# A nanobody against 50S ribosomal protein L29

The target is 50S ribosomal protein L29: MGQFVPDRDFVNEIPTEKKLRQVLSDYNINITKFETKNSKAAGVRARLNLLELYQLCKTRRKEILERKKELVY

The starting nanobody, numbered sequentially along its chain: QVKLEESGGGLVQAGGSLRLSCAASGSTFGISDIGWFRQAPGKEREFVADIMLSSDKTYYADSVKGRFTIYRDNYKNTVYLQMNSLKPEDTAVYYCNAFDVSTVEDYWGQGTQVTVSS

This is the structural model for those sequences.
């Protein structure tokens, strides 16, 4: 039986990892517009991005803890 | 350099629908999002809708949520704004915008007039 060797692509496809990267990318766009273009609408979007990131971070921390339990006897 | 061409504007009765198109030509390398703004006579240009090209996440001004939908085609170089349940307050010149976050550059179309009669 061959061994599966996870790589960067495997990590990127973990749903919460993928979502984290997507939301962070959106945040970068919105915060840049807010800070450089005085866009109030972009500021609202940037704050929403941060709130979503906060929730994703909580979920991912729980996932890592559960996986860590699998690795320790 | 990207060039933007809007189309689909016109005169429509209140309650009607229009679909605006924004065709991007030239180099789209580096463009992070494409969106729509509008400007009524004597008013400041205001945000309407935006779509993030990497995530397809969409954002809307509160005044258009539930009535307008931004989306793009499979070619990723054309973005649409479906406008339903139009109101006289939606009357404006609608502008397409492309943004490059890395250079902090905006690209604008020439605009398309939307007029909603009561």
């Amino acid at each position: 039986m061959g061994q599966f060797v996870p790589d960067r692509d495997f990590v990127n496809e973990i749903p919460t990892e993928k979502k984290l990267r997507q939301v962070l990318s959106d945040y970068n766009i919105n915060i840049t517009k807010f800070e450089t273009k005085n866009s109030k609408a972009a500021g609202v979007r940037a704050r929403l991005n941060l709130l979503e990131l906060y929730q994703l971070c909580k979920t991912r921390r729980k996932e890592i803890l559960e996986r860590k339990k699998e690795l320790v006897y | 350099q990207v060039k933007l061409e809007e189309s689909g504007g016109g005169l429509v009765q209140a309650g009607g629908s229009l679909r605006l198109s924004c065709a991007a030509s030239g180099s789209t390398f580096g463009i992070s999002d494409i969106g729509w703004f509008r400007q009524a006579p004597g008013k400041e240009r205001e945000f309407v809708a935006d779509i993030m090209l990497s995530s397809d996440k969409t954002y809307y001004a509160d005044s258009v949520k539930g009535r307008f939908t931004i989306y793009r085609d499979n070619y990723k170089n054309t973005v649409y704004l479906q406008m339903n349940s139009l109101k006289p307050e939606d009357t404006a010149v609608y502008y397409c915008n492309a943004f490059d976050v890395s250079t902090v550059e905006d690209y604008w179309g020439q605009g398309t007039q939307v007029t909603v009669s009561s």

Every structure and effect here is computed rather than measured, with outcomes drawn from comparisons of predicted complexes.

## The CDR3 loop

Model output for the first round, D106H, points to impaired binding. The binder's Asp106 forms a salt bridge with target Lys37, whereas histidine merely rests against that lysine. A mostly neutral ring is probably a poorer match than an acid for this positively charged patch. The starting design remains the baseline, the best design so far, on which each new swap is made.

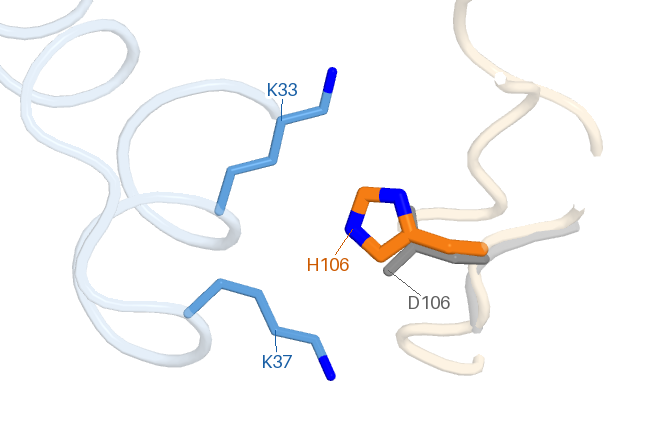
D106H beside target Lys33 and Lys37, with the old side chain gray, the new one orange and target residues blue. In every panel, a dashed line is a polar contact in that particular model; the description keeps to bonds found in a majority of the models.

The modeled complex suggests that V101A greatly loosens binding relative to the baseline. The binder's Val101 lies against target Asn28, Ile29 and Thr32, and with alanine no reliable binding arrangement emerges. The two methyl groups that alanine lacks plausibly fill a space on the target's helical surface. Valine stays.

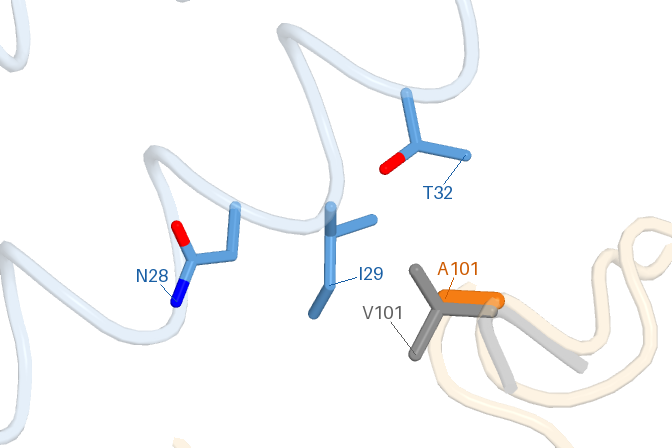
V101A with target Asn28, Ile29 and Thr32.

## Position 59 in CDR2

If Y59F is made, the nanobody is expected to bind far worse. Its Tyr59 hydrogen-bonds to target Asp26 and Asn49 while leaning on Arg45. Phenylalanine keeps the ring and removes only the hydroxyl, yet the variant cannot be placed with confidence, which suggests that the polar tip matters greatly.

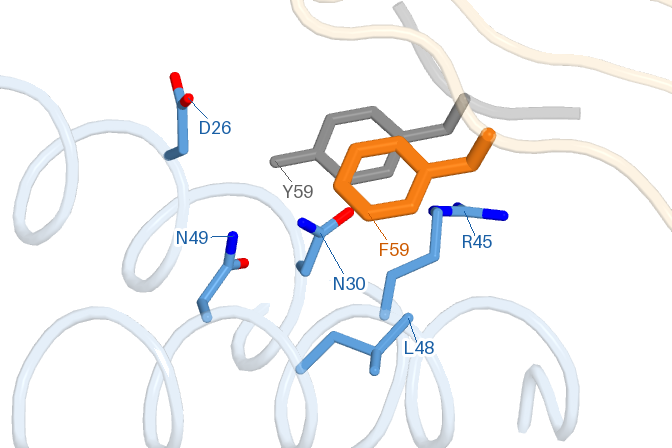
Y59F among target Asp26, Asn30, Arg45, Leu48 and Asn49.

The computed binding call for Y59M is a large loss, again without a dependable pose. Methionine offers neither a hydroxyl for target Asp26 and Asn49 nor a flat ring for Arg45. Flexible, nonpolar bulk appears to be no substitute, and the baseline keeps its tyrosine.

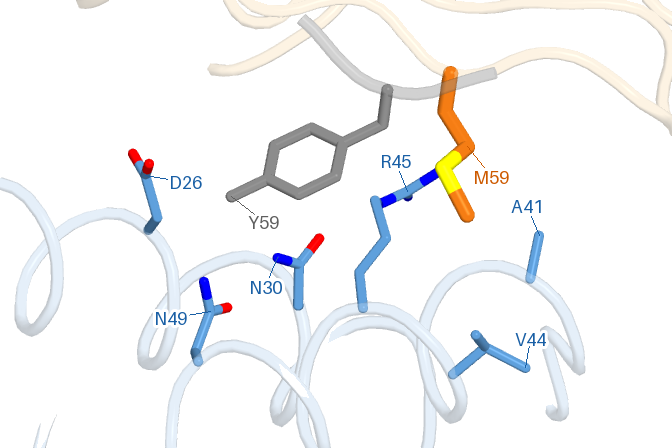
Y59M with nearby target residues, including Asp26, Arg45 and Asn49.

## Across the three loops

Model output for M52K+F99K+D106Y indicates weaker binding. In the baseline, Met52 touches target Asp26 and Ile29, Phe99 lies on target Thr32 and Lys33, and Asp106 pairs with target Lys37. The variant's placement is uncertain. Adding two positive charges and removing a negative one may suit a lysine-rich surface badly, but no single swap can be blamed, and none is kept.

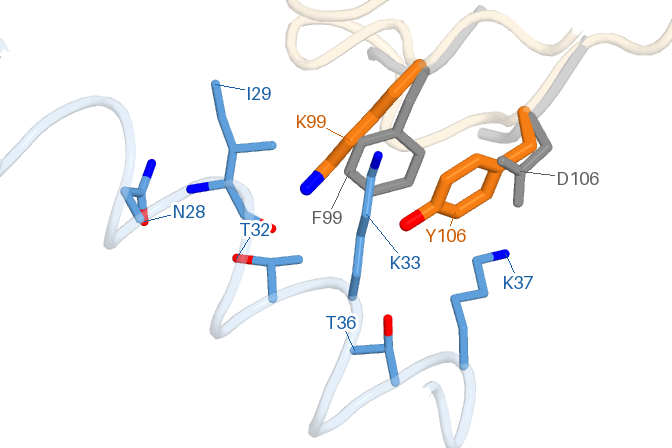
F99K and D106Y, laid onto the baseline pose, near target Thr32, Lys33, Thr36 and Lys37.

Modeling suggests that V101G sharply loosens binding. Glycine removes the whole side chain that meets target Asn28, Ile29 and Thr32, and no convincing pose remains. It may also make the loop floppier, but since alanine fares badly too, lost packing is the simpler explanation for both.

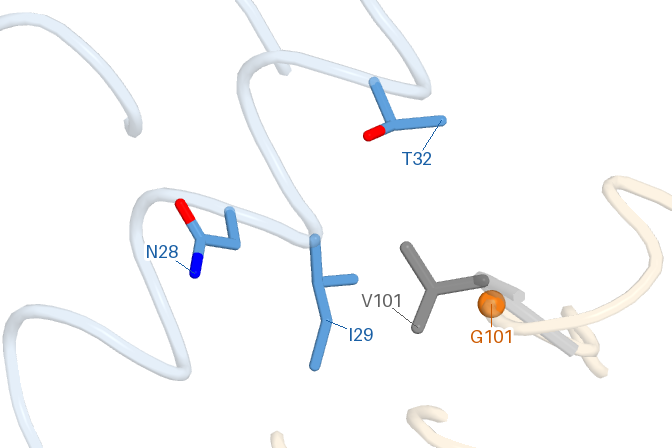
V101G facing target Asn28, Ile29 and Thr32.

With S32D in CDR1, the nanobody is predicted to bind worse. Serine and aspartate both contact target Ile29. Elsewhere, binder Asp50 gains a salt bridge to target Arg45, while binder Tyr59 loses its hydrogen bond to target Asp26. The cost may come from that lost bond or from holding a charge against a nonpolar side chain. Serine is retained.

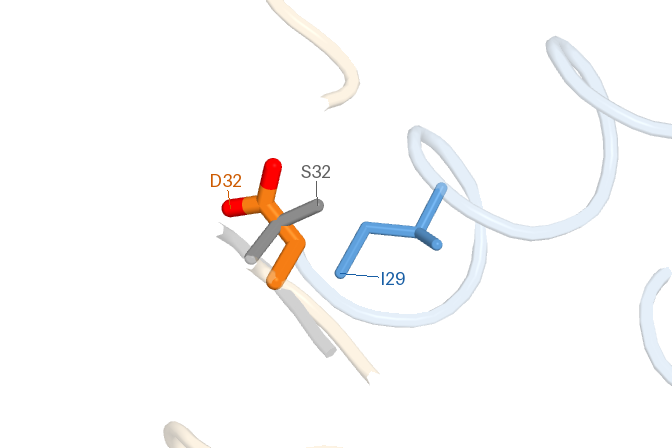
S32D next to target Ile29.

For Y59H+F99T+V101Y, the predicted result is a large loss of binding. The swaps replace the tyrosine that bonds to target Asp26 and Asn49, remove the ring over target Thr32 and Lys33, and put a much larger residue where valine meets target Ile29. The modeled pose is too uncertain to divide the damage among them, and the set is dropped.

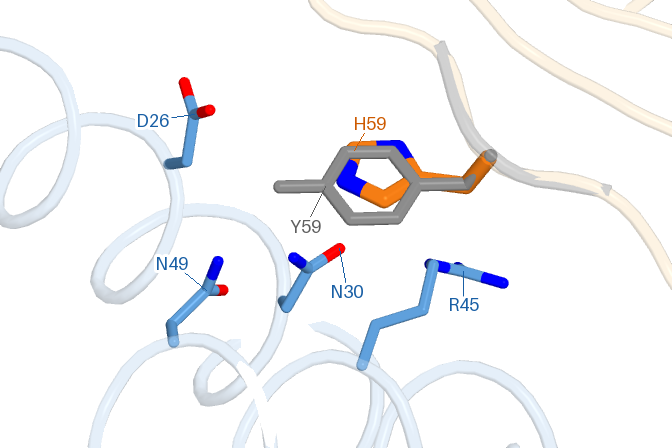
Y59H from the triple variant, laid onto the baseline pose, with target Asp26, Asn30, Arg45 and Asn49.

## The CDR2 face and target Asp26

Model output for Y59H alone shows impaired binding. Histidine still lies against target Arg45 and now hydrogen-bonds to it, but the bonds to target Asp26 and Asn49 disappear. The binder's framework residue Phe47 also loses contact with target Ala41 and Arg45. The setback is milder than with phenylalanine or methionine, perhaps because a ring that can hydrogen-bond preserves part of tyrosine's role.

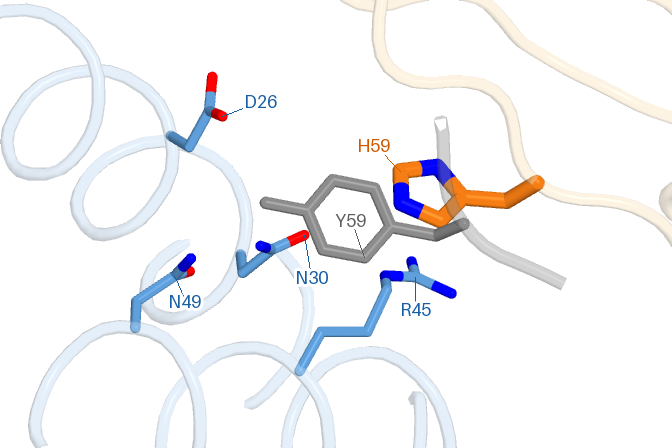
Y59H alone, with target Asp26, Asn30, Arg45 and Asn49.

The modeled complex suggests that S55K makes binding much looser. The binder's Ser55 only grazes target Asp26, so a lysine might seem well placed to pair with that acid, yet the variant finds no trustworthy pose. So faint a contact does not explain so large a loss, though a long side chain may simply lack room.

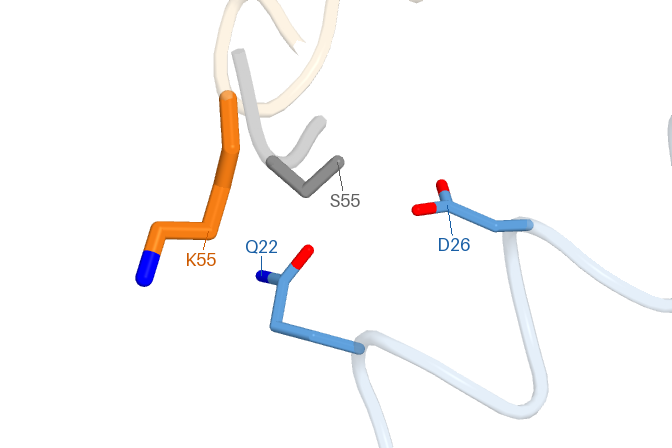
S55K near target Gln22 and Asp26.

If M52N is made, binding is expected to be far worse. The binder's Met52 spans target Asp26 and Ile29, and with asparagine the complex is poorly defined. A shorter, polar amide probably cannot cover the isoleucine as methionine does. Methionine stays.

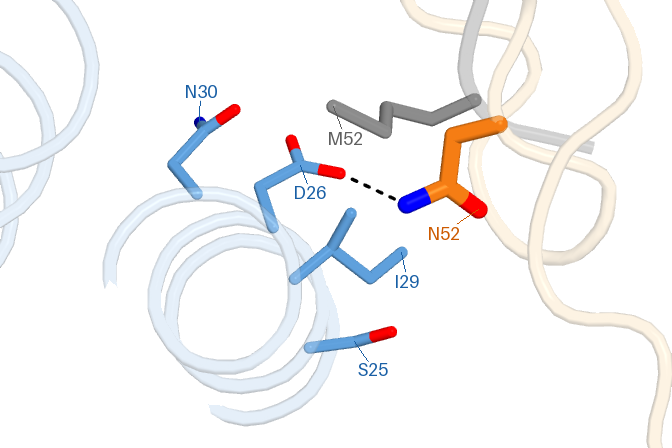
M52N with target Ser25, Asp26, Ile29 and Asn30.

## CDR3 and the target's lysines

The computed call for F99T is a large loss of binding. The binder's Phe99 lays its ring across target Thr32 and Lys33, while the threonine variant has no well-determined position. Lysine has a long hydrocarbon stem that can pack against an aromatic face, and threonine is probably too small to supply a comparable surface.

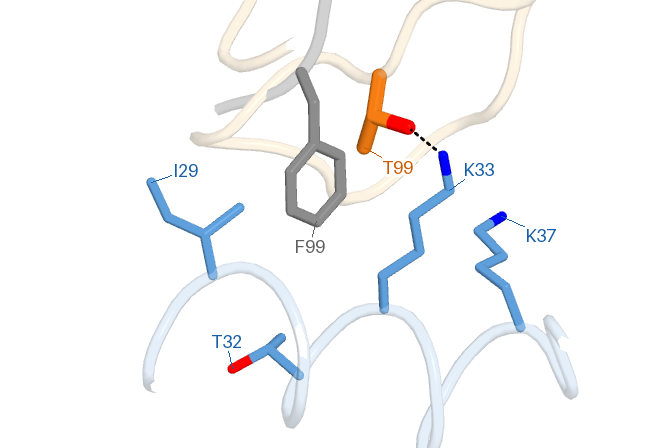
F99T facing target Ile29, Thr32, Lys33 and Lys37.

Model output for D106E indicates improved binding, and this variant becomes the baseline. Glutamate touches target Lys37 but does not keep aspartate's salt bridge. Contacts shift elsewhere too: binder Asp50 trades its salt bridge with target Lys33 for packing and a salt bridge with target Arg45, and binder Met52 reaches target Asn30. Binder Phe47 leaves target Arg45, and binder Tyr59 loses its bond to target Asp26.

Histidine and glutamate both give up the bridge to target Lys37, with opposite results, so that pairing alone cannot decide the outcome. Keeping a negative charge on a longer side chain may let the whole interface settle more favorably.

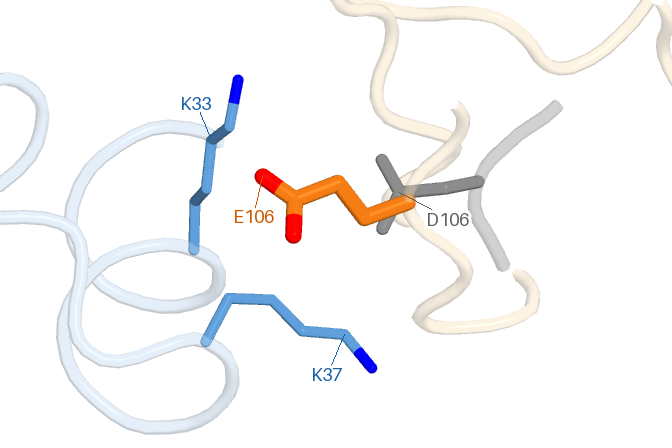
D106E beside target Lys33 and Lys37.

## The CDR2 edge and the CDR3 surface

The modeled complex suggests that K57S leaves binding about the same as in the new baseline. The binder's Lys57 hardly reaches target Asp26, whereas serine hydrogen-bonds to it. An exposed hydrogen bond often just replaces one to water, which may be why this one brings no clear benefit. The swap is not carried forward.

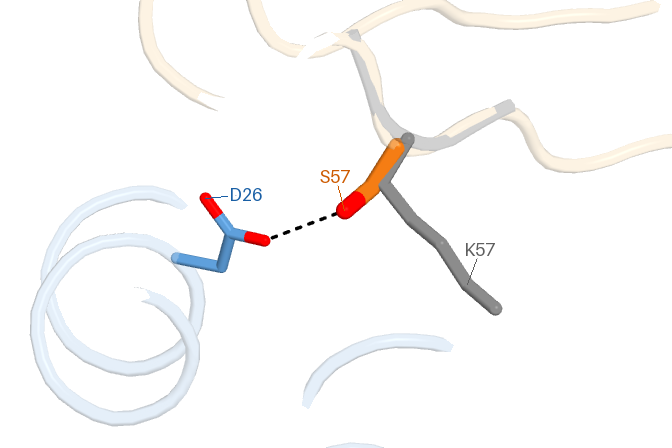
K57S next to target Asp26.

With S55R+F99P+E106M, the nanobody is predicted to bind far worse. In the baseline, Ser55 now hydrogen-bonds to target Asp26, Phe99 covers target Thr32, Lys33 and Lys37, and Glu106 touches that last lysine. No credible pose survives the swaps. The result echoes earlier losses from a long basic residue at 55, a missing ring at 99 and a missing acid at 106. Proline may also distort the loop, but these effects cannot be separated.

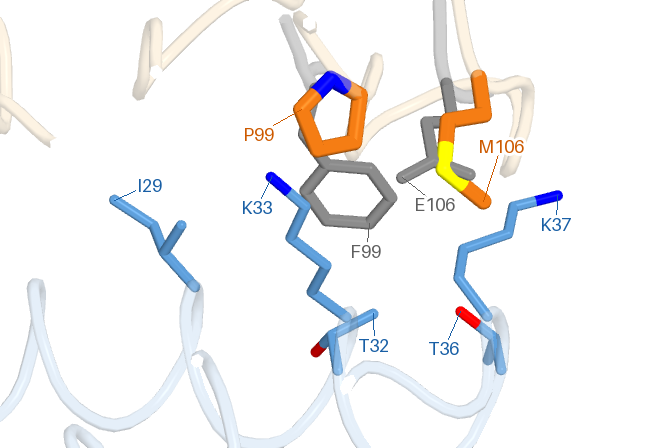
F99P and E106M, laid onto the baseline pose, with target Ile29, Thr32, Lys33, Thr36 and Lys37.

The predicted binding call for I34V+F99W+V104K is a gain, and all three swaps enter the baseline. Binder position 34, in CDR1, has no consistent target contact before or after. Trp99 keeps phenylalanine's contacts with target Thr32, Lys33 and Lys37 and adds a hydrogen bond to the backbone of target Ile29, as its ring NH allows.

The binder's Lys104 rests on target Thr32 and Thr36 as valine does, although its backbone no longer bonds to target Lys37. Binder Glu106 also leaves that lysine and forms a salt bridge with target Lys33. This round alone cannot credit any one swap.

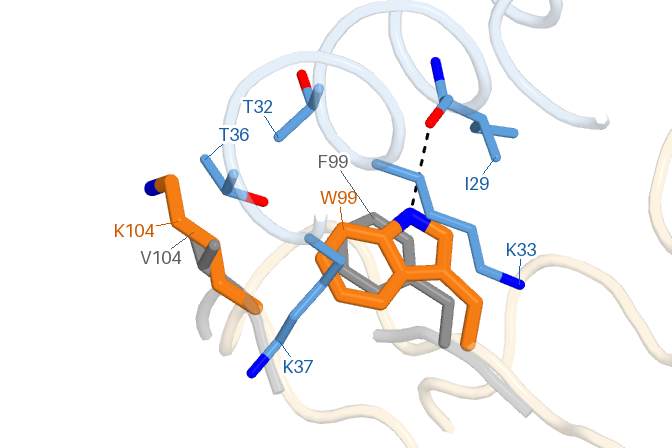
F99W and V104K with target Ile29, Thr32, Lys33, Thr36 and Lys37.

Model output for the reversal W99F shows essentially unaltered binding, so the baseline keeps tryptophan. Phenylalanine loses the bond to the backbone of target Ile29 but still covers Thr32, Lys33 and Lys37. Binder Asp33 gains a salt bridge to target Arg45, the backbone of binder Lys104 bonds to target Lys37, and binder Glu106 returns from target Lys33 to Lys37.

Either ring therefore seems to serve. The preceding gain may owe more to I34V, V104K or both, though neither is tested alone.

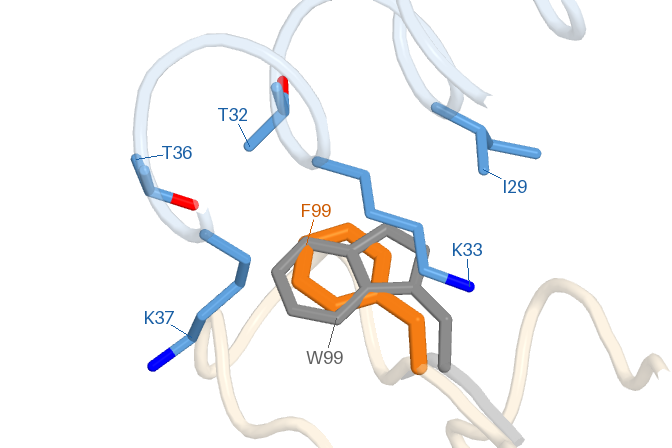
W99F with target Ile29, Thr32, Lys33, Thr36 and Lys37.

## The whole interface

The best design carries I34V+F99W+V104K+D106E. It is predicted to bind far better than the starting nanobody, and its interface is modeled with moderate confidence.

Its sequence is: QVKLEESGGGLVQAGGSLRLSCAASGSTFGISDVGWFRQAPGKEREFVADIMLSSDKTYYADSVKGRFTIYRDNYKNTVYLQMNSLKPEDTAVYYCNAWDVSTKEEYWGQGTQVTVSS

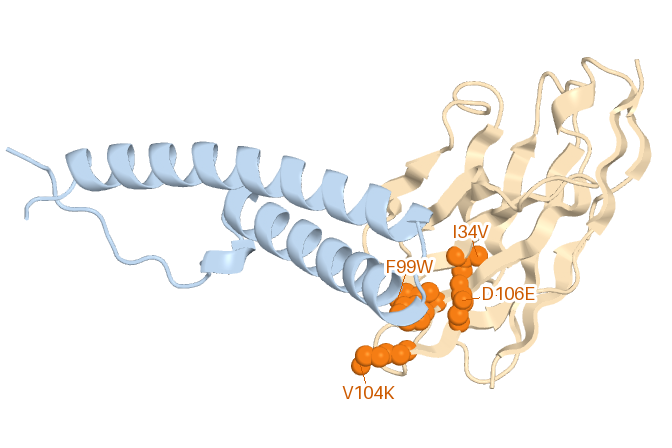
The final complex, with the target pale blue, the binder pale orange and the side chains that differ from the start as orange spheres.

The predictions favor a binder that covers the target's helical surface around Ile29, Thr32 and Lys33 with substantial nonpolar side chains: methionine at binder position 52, phenylalanine or tryptophan at 99, and valine at 101. Beside this patch they favor tyrosine at 59, which in the final model lies against target Arg45 and Leu48 and hydrogen-bonds to Asn49.

Around these anchors, the favored pattern is an acid at 106 near the target's lysines, preferably glutamate, and small serines at 32 and 55. Binder Asp50 pairs with target Arg45, though it is never varied. Position 57 accepts lysine or serine, and lysine at 104 is at least tolerated.

The predictions argue against shrinking the side chains at 52, 99 or 101, removing the hydroxyl at 59, neutralizing 106, placing an acid against target Ile29, or putting a long basic residue at 55. An extra hydrogen bond, as seen at 57 and 99, does not by itself bring stronger predicted binding.